The target is acylphosphatase from Turneriella parva: MALKRRRYLISGRVQGVGYRQFACDTARLMKIAGWVRNLPTGEVEAEAQADEVTLQAYEAKLQKGPALARVQQVAIQDLPVNPSENKAFEIRR

The starting binder is a nanobody (VHH), numbered sequentially along its chain: QVQLVESGGGLVQAGGSLRLSCAVSGRNLSDYAVGWFRQAPGKEREFVAGILWSKGFTYVADSAKGRFTISRDNAKNSVYLQMDSLKPEDTALYYCAALRPRRGFKVNTASNYDYWGQGTQVTVSS

Predicted structure:
């Protein structure tokens, strides 16, 4: 199955509610490569690389978020695949 | 309910620059995405650049990276596409489009956009 890479900008009440840990744990269970971080402006930003079916499932989780989050929007951008990506999903500074 | 008016197209020599403008009216744009798409004759409409209005976060297609810059002016409710180092393959009808707020959306997919302008022609001569 062909790999895809996407960037996500997640808006709403998404910082200070365990969102990054939720996104990272979910990605690791799904074997998704990428990263997540908080932005200074209050959003969460992430990148993920996996097949289309896996990314669709991940996106549904991102839209729900953890219990304390209030996700307003998830903006999605298709990106070029990084063929040398081999790191586990991580939380970035 | 959202209206988009493009301007700034024209004829320009290869290597030249143009600045396209998109005046947006009809609604508060807080959570809207605004994008530029282009369509050359015989081709499908393709994404050029986009901006998330309230956050100012920008997206640029690989074909335009390093040459085109998208920006907004909140006071004028306008989005701009600065196009530098123009090439003949940039010749197309350029559309401004807006994507109404929703929980999830792709910024670089034309079918996600709800409102479209009439387009402004850009022609790059060699």
């Amino acid at each position: 199955m062909a790999l895809k890479r996407r960037r996500y900008l997640i808006s709403g009440r998404v910082q200070g509610v365990g969102y990054r840990q939720f996104a990272c744990d979910t990605a690791r269970l799904m074997k998704i490569a990428g990263w997540v971080r908080n932005l200074p402006t209050g959003e969460v930003e992430a990148e993920a690389q996996a097949d289309e079916v896996t990314l669709q499932a991940y996106e549904a989780k991102l839209q729900k978020g953890p219990a304390l989050a209030r996700v307003q929007q998830v903006a999605i951008q298709d990106l070029p695949v990084n063929p040398s990506e081999n790191k586990a999903f991580e939380i970035r500074r | 309910q959202v209206q988009l008016v493009e301007s700034g197209g024209g004829l320009v020599q290869a290597g030249g620059s143009l600045r396209l403008s998109c005046a947006v009216s009809g609604r508060n744009l807080s959570d809207y995405a605004v994008g530029w798409f282009r369509q050359a004759p015989g081709k499908e409409r393709e994404f050029v650049a986009g901006i998330l209005w309230s956050k100012g976060f920008t997206y640029v297609a690989d074909s335009a990276k390093g040459r085109f810059t998208i920006s907004r002016d909140n006071a004028k409710n306008s989005v701009y596409l600065q196009m530098d180092s123009l090439k003949p393959e940039d010749t197309a009808l350029y559309y401004c489009a807006a994507l109404r707020p929703r929980r999830g959306f792709k910024v670089n997919t034309a079918s996600n956009y709800d409102y479209w302008g009439q387009g402004t022609q850009v022609t790059v001569s060699s």

All structures and all shifts in binding described here are computed predictions, and none has been checked by measurement.

## Trial 1: Y59L

Up, down, or flat: binding after Y59L? Down, by prediction. In the starting design, which serves as the reference, Y59 of the binder's CDR2 rests against Q77 on a target strand. With leucine there, the model finds no reliable placement for the binder. A branched aliphatic side chain may be a poor substitute for a broad, flat ring. Y59 stays.

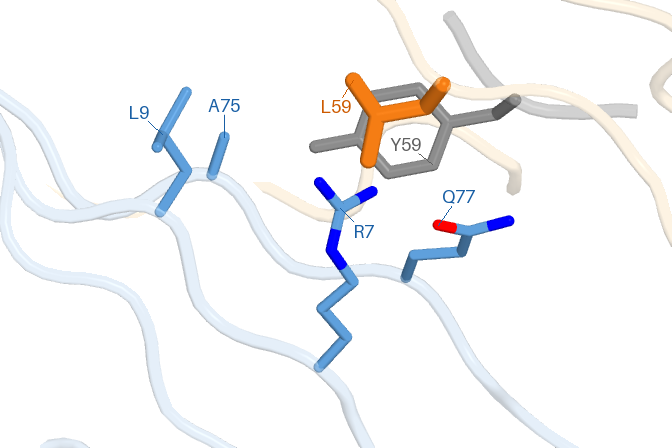
Y59L near target R7, L9, A75 and Q77, with the old side chain in gray, the new one in orange and the target's residues in blue. The close-ups each come from a single predicted structure, whose polar contacts are dashed; some don't hold up in repeat predictions, and the text doesn't count them.

## Trial 2: F57Y

Would F57Y disrupt binding to the target? No, it is predicted to enhance binding. The binder's F57, in CDR2, lies against target L9. Tyrosine keeps that contact, reaches target L39 and hydrogen-bonds to target E45. The gain probably comes from a ring that suits the leucines carrying a hydroxyl that suits the neighboring carboxylate. F57Y enters the reference.

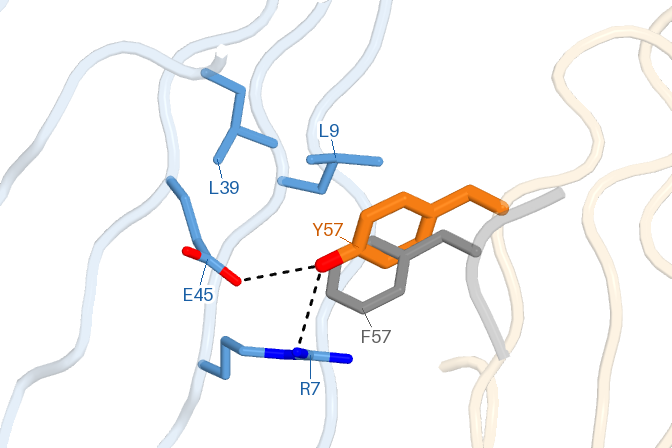
F57Y with target R7, L9, L39 and E45.

## Trial 3: R102Y

Suppose R102Y were present. Would this nanobody become a poorer binder of the target? Yes, the prediction is a poorer one. The backbone of R102, in CDR3, hydrogen-bonds to target Q73. Tyrosine only grazes Q73, although binder Y59 gains contact with target L9. Since the lost bond belongs to the backbone, any effect of the side chain is probably indirect, perhaps through the shape of the loop. R102 is kept.

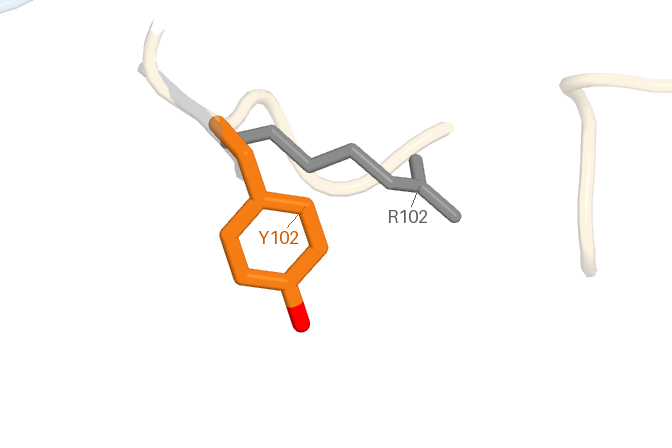
R102Y, with no target residue near enough to be drawn.

## Trial 4: K55R/P101E

Up, down, or flat: binding after K55R/P101E? Up, and by a large predicted margin. In the reference, CDR2 residue K55 only brushes target S11 and E43, whereas arginine settles against E43. In CDR3, P101 and its replacement both make just glancing contact with target Q73. Binder D62 loses contact with target P80, and the bond from the R102 backbone to Q73 disappears.

Arginine suits an acidic neighbor, and removing proline may free the loop, but these modest shifts hardly explain so large a gain. This trial cannot divide the credit, and both changes are carried forward.

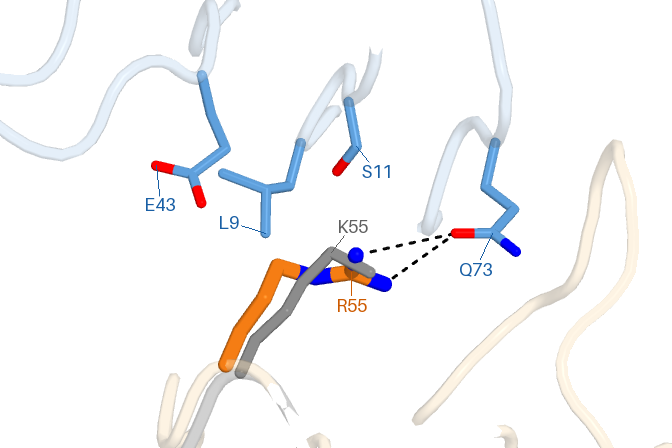
K55R with target L9, S11, E43 and Q73.

## Trial 5: R103Q/N108T

Would R103Q/N108T disrupt binding to the target? Yes, predicted binding is severely disrupted. Both positions lie in CDR3. R103 hydrogen-bonds to target Q63 and to the backbone of Q63 and V71, while its own backbone pairs with that of target V74. N108 lies against target Q77 and D78 and bonds to the D78 backbone.

The variant has no dependable bound arrangement. Glutamine lacks arginine's reach and charge, and threonine lacks asparagine's amide, so either change or both could be responsible. Neither is adopted.

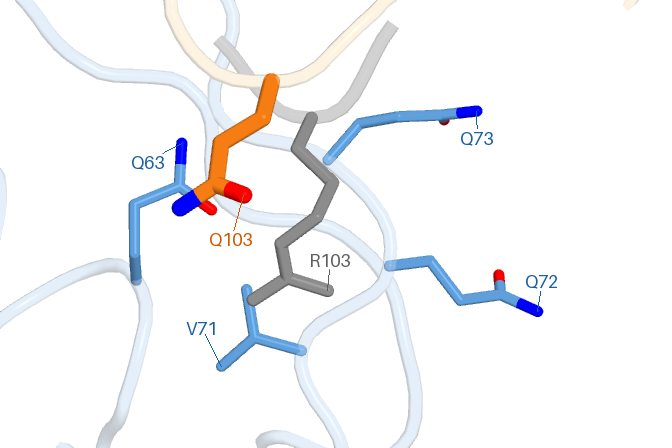
R103Q, laid onto the earlier design's pose, with target Q63, V71, Q72 and Q73.

## Trial 6: R55D

Suppose R55D were present. Would the nanobody bind the target more poorly? Yes, far more poorly in the prediction. The binder's R55 sits against target E43, and with aspartate the model cannot settle on a complex. A long, positive side chain has become a short, negative one beside a carboxylate, so repulsion is a likely cause. R55 remains.

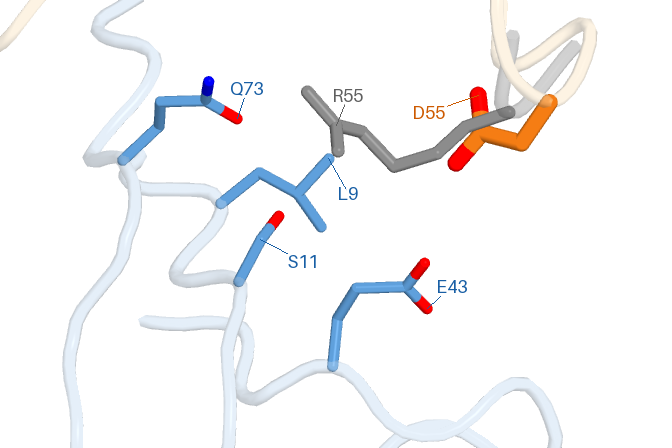
R55D, laid onto the earlier design's pose, with target L9, S11, E43 and Q73.

## Trial 7: N108D

Up, down, or flat: binding after N108D? Sharply down, as computed. Aspartate retains asparagine's contact with target Q77 and a bond to the backbone of target D78, but it loses the close fit against D78 and brings a negative charge near it. Binder K106 also fits less closely against D78, and the R103 backbone loses its bond to target Q63.

New contacts from binder R55, V60 and D62 to target T41, Q77 and P80, respectively, do not make up the difference. The shape at 108 is nearly unchanged, which points to charge as the problem. N108 stays.

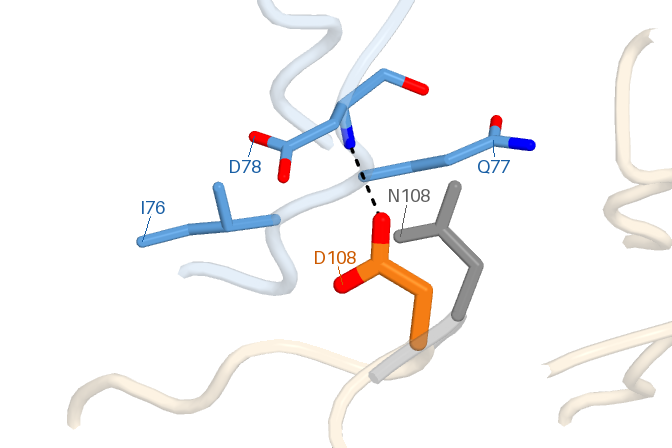
N108D with target I76, Q77 and D78.

## Trial 8: Y59K/N108G

Would Y59K/N108G disrupt binding to the target? Yes, the model predicts a large loss. Binder Y59 and N108 both touch target Q77, and N108 also holds the D78 backbone. Lysine removes the ring and glycine removes the amide, and no trustworthy pose emerges. Stripping both of these partners from Q77 may be too much, though their separate effects cannot be read here. The reference is unchanged.

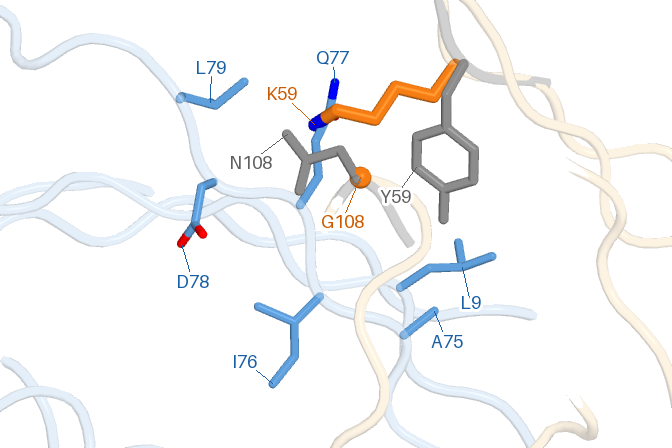
Y59K/N108G, laid onto the earlier design's pose, with target L9, A75, I76, Q77, D78 and L79.

## Trial 9: Y59F

Suppose Y59F were present. Would this make a poorer binder? No, one predicted to be about as good as before. Phenylalanine rests on target Q77 just as tyrosine does. Elsewhere, the binder's V60 backbone bonds to Q77, D62 meets target P80 and E101 bonds to target Q73, without a clear net benefit. Set beside Y59L, this suggests that the ring matters and the hydroxyl is dispensable. With no improvement, the reference keeps Y59.

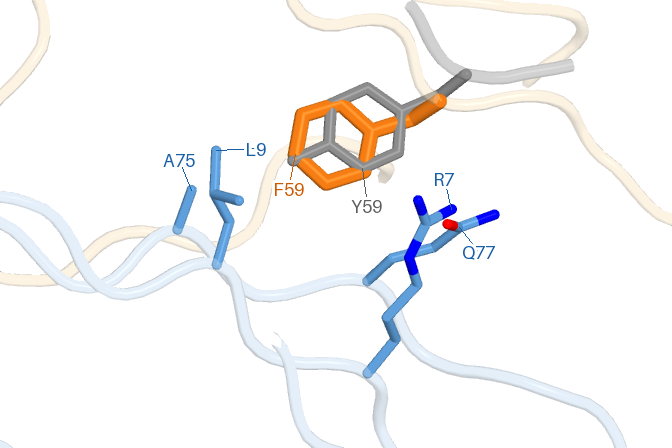
Y59F with target R7, L9, A75 and Q77.

## Trial 10: K106L

Up, down, or flat: binding after K106L? Far down, according to the model. K106, in CDR3, lies along target I76 and D78 and forms a salt bridge with D78, despite being near the positive target R6. Leucine keeps only the I76 contact, and the binder's R103 backbone loses its bond to target Q63. The salt bridge appears to be worth more than any relief from the like charge of R6. K106 is retained.

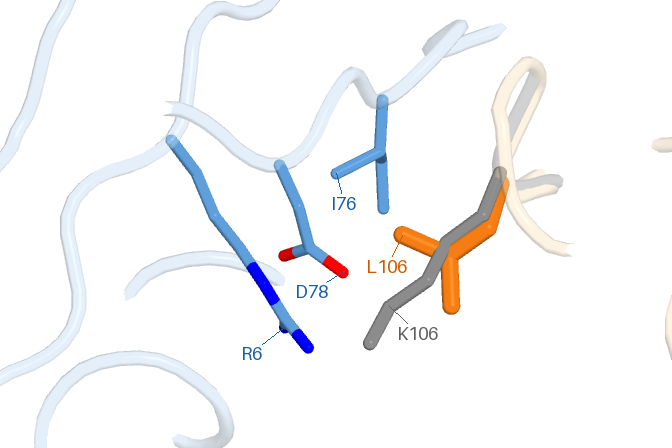
K106L with target R6, I76 and D78.

## Trial 11: E101R

Would E101R disrupt binding to the target? Yes, and the computed loss is large. Binder E101 only skims target Q73, while arginine presses against it, as binder F105 now does too. Binder R55 leaves target E43 and bonds to the backbone of target T41. Binder D62 gains contact with target P80, and the R103 backbone loses its bond to target Q63.

More contact at Q73 is evidently not enough. One possibility is that another positive charge beside binder R102 and R103 unsettles the loops. E101 stays.

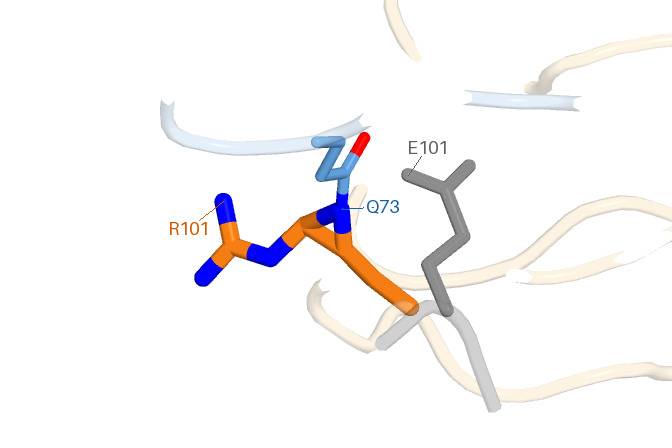
E101R with target Q73.

## Trial 12: N108A

Suppose N108A were present. Would the design become a poorer binder? Yes, a much poorer one by prediction. Alanine cannot supply the side-chain bond that N108 makes to the backbone of target D78, and it offers little surface to Q77 and D78. The binder's position becomes uncertain in the model. Because no charge is introduced, this suggests that asparagine makes a contribution of its own. It is kept.

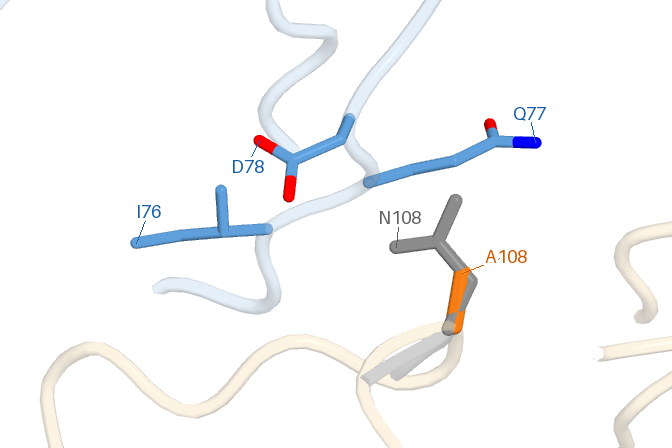
N108A, laid onto the earlier design's pose, with target I76, Q77 and D78.

## Trial 13: G104T

Up, down, or flat: binding after G104T? Up, in the prediction. G104, in CDR3, makes only faint contact with target Q63 and V74. Threonine hydrogen-bonds to Q63, on a target helix, and fits against I76, on a strand. Its hydroxyl and methyl group seem well matched to this partly polar, partly hydrophobic spot, and it may also stiffen the loop.

The binder's R103 backbone gives up its bond to Q63, while E101 bonds to target Q73 and D62 meets target P80. Binder K65 comes near the like charge of target R7. G104T joins the reference.

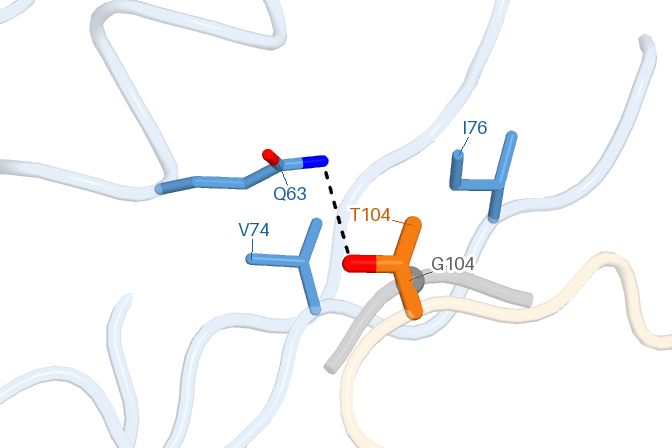
G104T with target Q63, V74 and I76.

## Trial 14: E101N

Would E101N disrupt binding to the target? Yes, it is expected to weaken binding greatly. In the current reference, binder E101 hydrogen-bonds to target Q73, which the shorter, neutral asparagine scarcely reaches. Together with E101R, this suggests that glutamate's length and negative charge both may help, though the lost bond alone may not account for so large a drop. E101 remains.

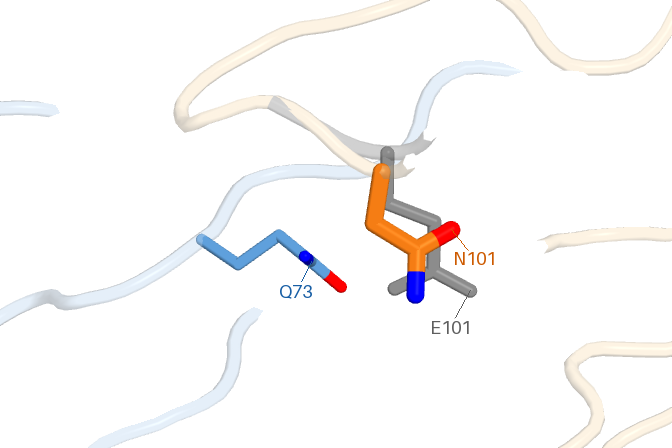
E101N with target Q73.

## Trial 15: Y59R

Suppose Y59R were present. Would the nanobody be a poorer binder? Yes, a far poorer one as modelled. Arginine replaces the ring that lies against target Q77, and no convincing complex is found. Its flat guanidinium group apparently cannot stand in for an aromatic ring, and its charge may be unwelcome near target R7. Y59 is retained.

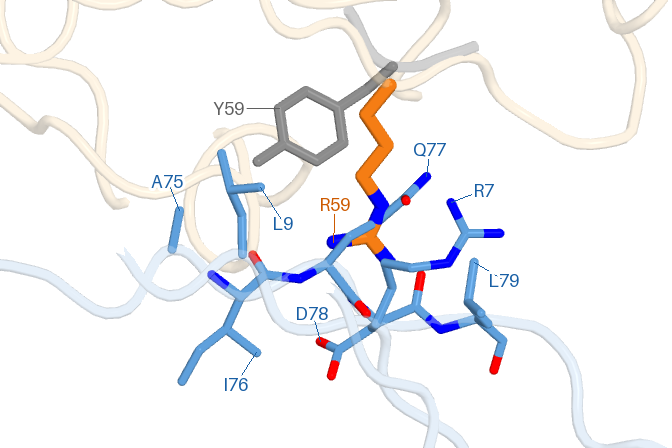
Y59R, laid onto the earlier design's pose, with target R7, L9, A75, I76, Q77, D78 and L79.

## Trial 16: N108G

Up, down, or flat: binding after N108G? Steeply down, by computation. Where binder N108 touches target Q77 and D78 and bonds to the D78 backbone, glycine makes no lasting contact. Binder R55 trades a bond to target S11 for one to Q73, and the V60 backbone bonds to Q77. Glycine is costly here even without Y59K, which again points to the value of the amide. N108 stays.

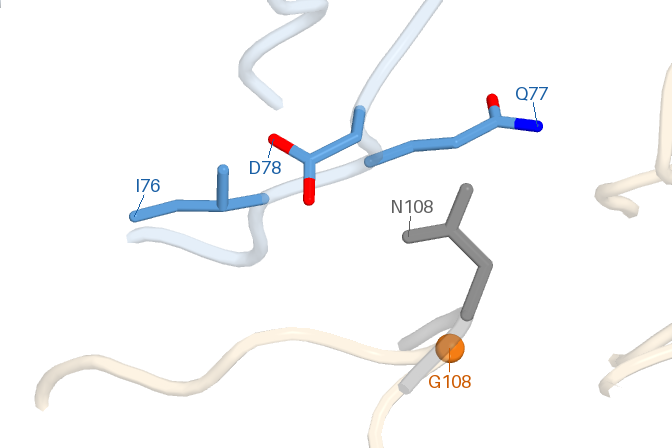
N108G with target I76, Q77 and D78.

## Trial 17: R55K

Would R55K disrupt binding to the target? No, predicted binding looks undisturbed. In this reference, binder R55 bonds to target S11 and lies against E43 in a salt bridge. Lysine gives up those contacts and bonds to target Q73 instead, so either long, positive side chain seems able to find a partner. This hints that P101E supplies much of the gain in trial 4, although the surrounding design has since changed. R55 is kept.

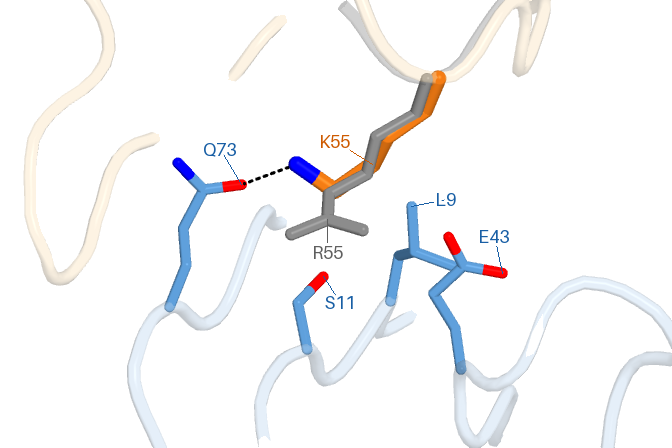
R55K with target L9, S11, E43 and Q73.

## Trial 18: Y57K

Suppose Y57K were present. Would this give a poorer binder? Yes, the prediction is much poorer. Binder Y57 covers target L9, L39 and E45 and hydrogen-bonds to E45. Lysine touches only L9 and forms no salt bridge with E45, despite their opposite charges. Binder K106 also loses its contact and salt bridge with target D78. The ring may therefore help position the binder well beyond its own patch. Y57 remains.

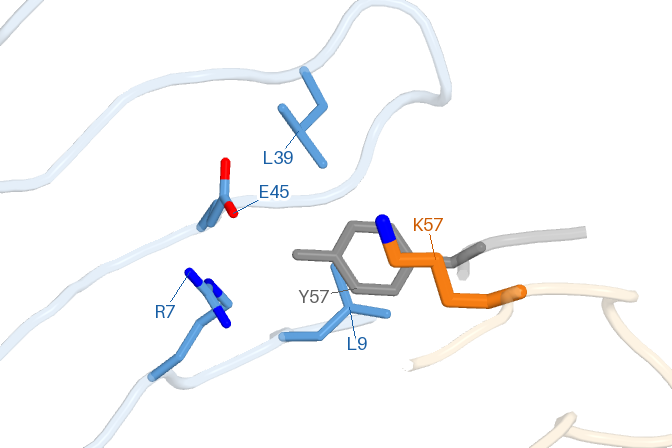
Y57K with target R7, L9, L39 and E45.

## What this target wants from a binder

The best design carries K55R/F57Y/P101E/G104T and is predicted to bind far better than the start: QVQLVESGGGLVQAGGSLRLSCAVSGRNLSDYAVGWFRQAPGKEREFVAGILWSRGYTYVADSAKGRFTISRDNAKNSVYLQMDSLKPEDTALYYCAALRERRTFKVNTASNYDYWGQGTQVTVSS

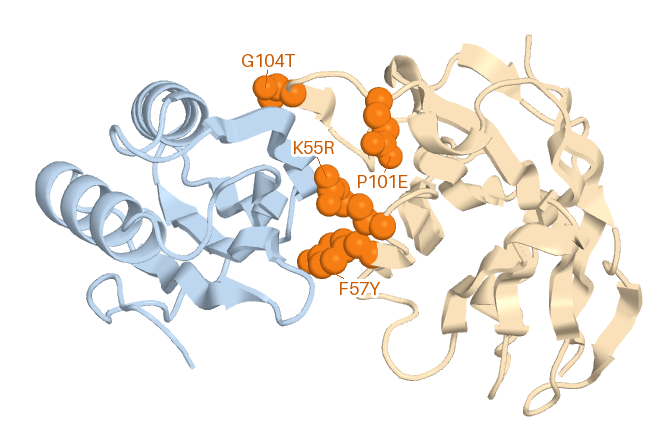
The whole final complex, with the target in pale blue, the binder in pale orange and the side chains that differ from the start as orange spheres.

The predictions favor a CDR3 that runs along the target's strand, with the backbones of binder R103, F105 and V107 pairing with target V74 and I76. Around this core they favor glutamate at 101 facing Q73, threonine at 104 between Q63 and I76, lysine at 106 for the salt bridge with D78, and asparagine at 108 for the D78 backbone. Arginine does better than tyrosine at 102, for unclear reasons. R103 bonds to the backbone of target Q63 and V71, and F105 covers Q73 and A75, but neither is changed alone, so their importance is inferred from contacts.

In CDR2, the predictions favor arginine or lysine at 55, near target E43 and Q73. They prefer tyrosine at 57, covering L9 and L39 and bonding to E45, and an aromatic ring at 59 against Q77, where tyrosine and phenylalanine serve about equally.

They disfavor aspartate at 55 or 108, where it would face the target's acidic E43 or D78, and non-aromatic replacements at 57 or 59. They also argue against removing the charge at 106, shrinking 108 to alanine or glycine, and exchanging the glutamate at 101 for arginine or asparagine.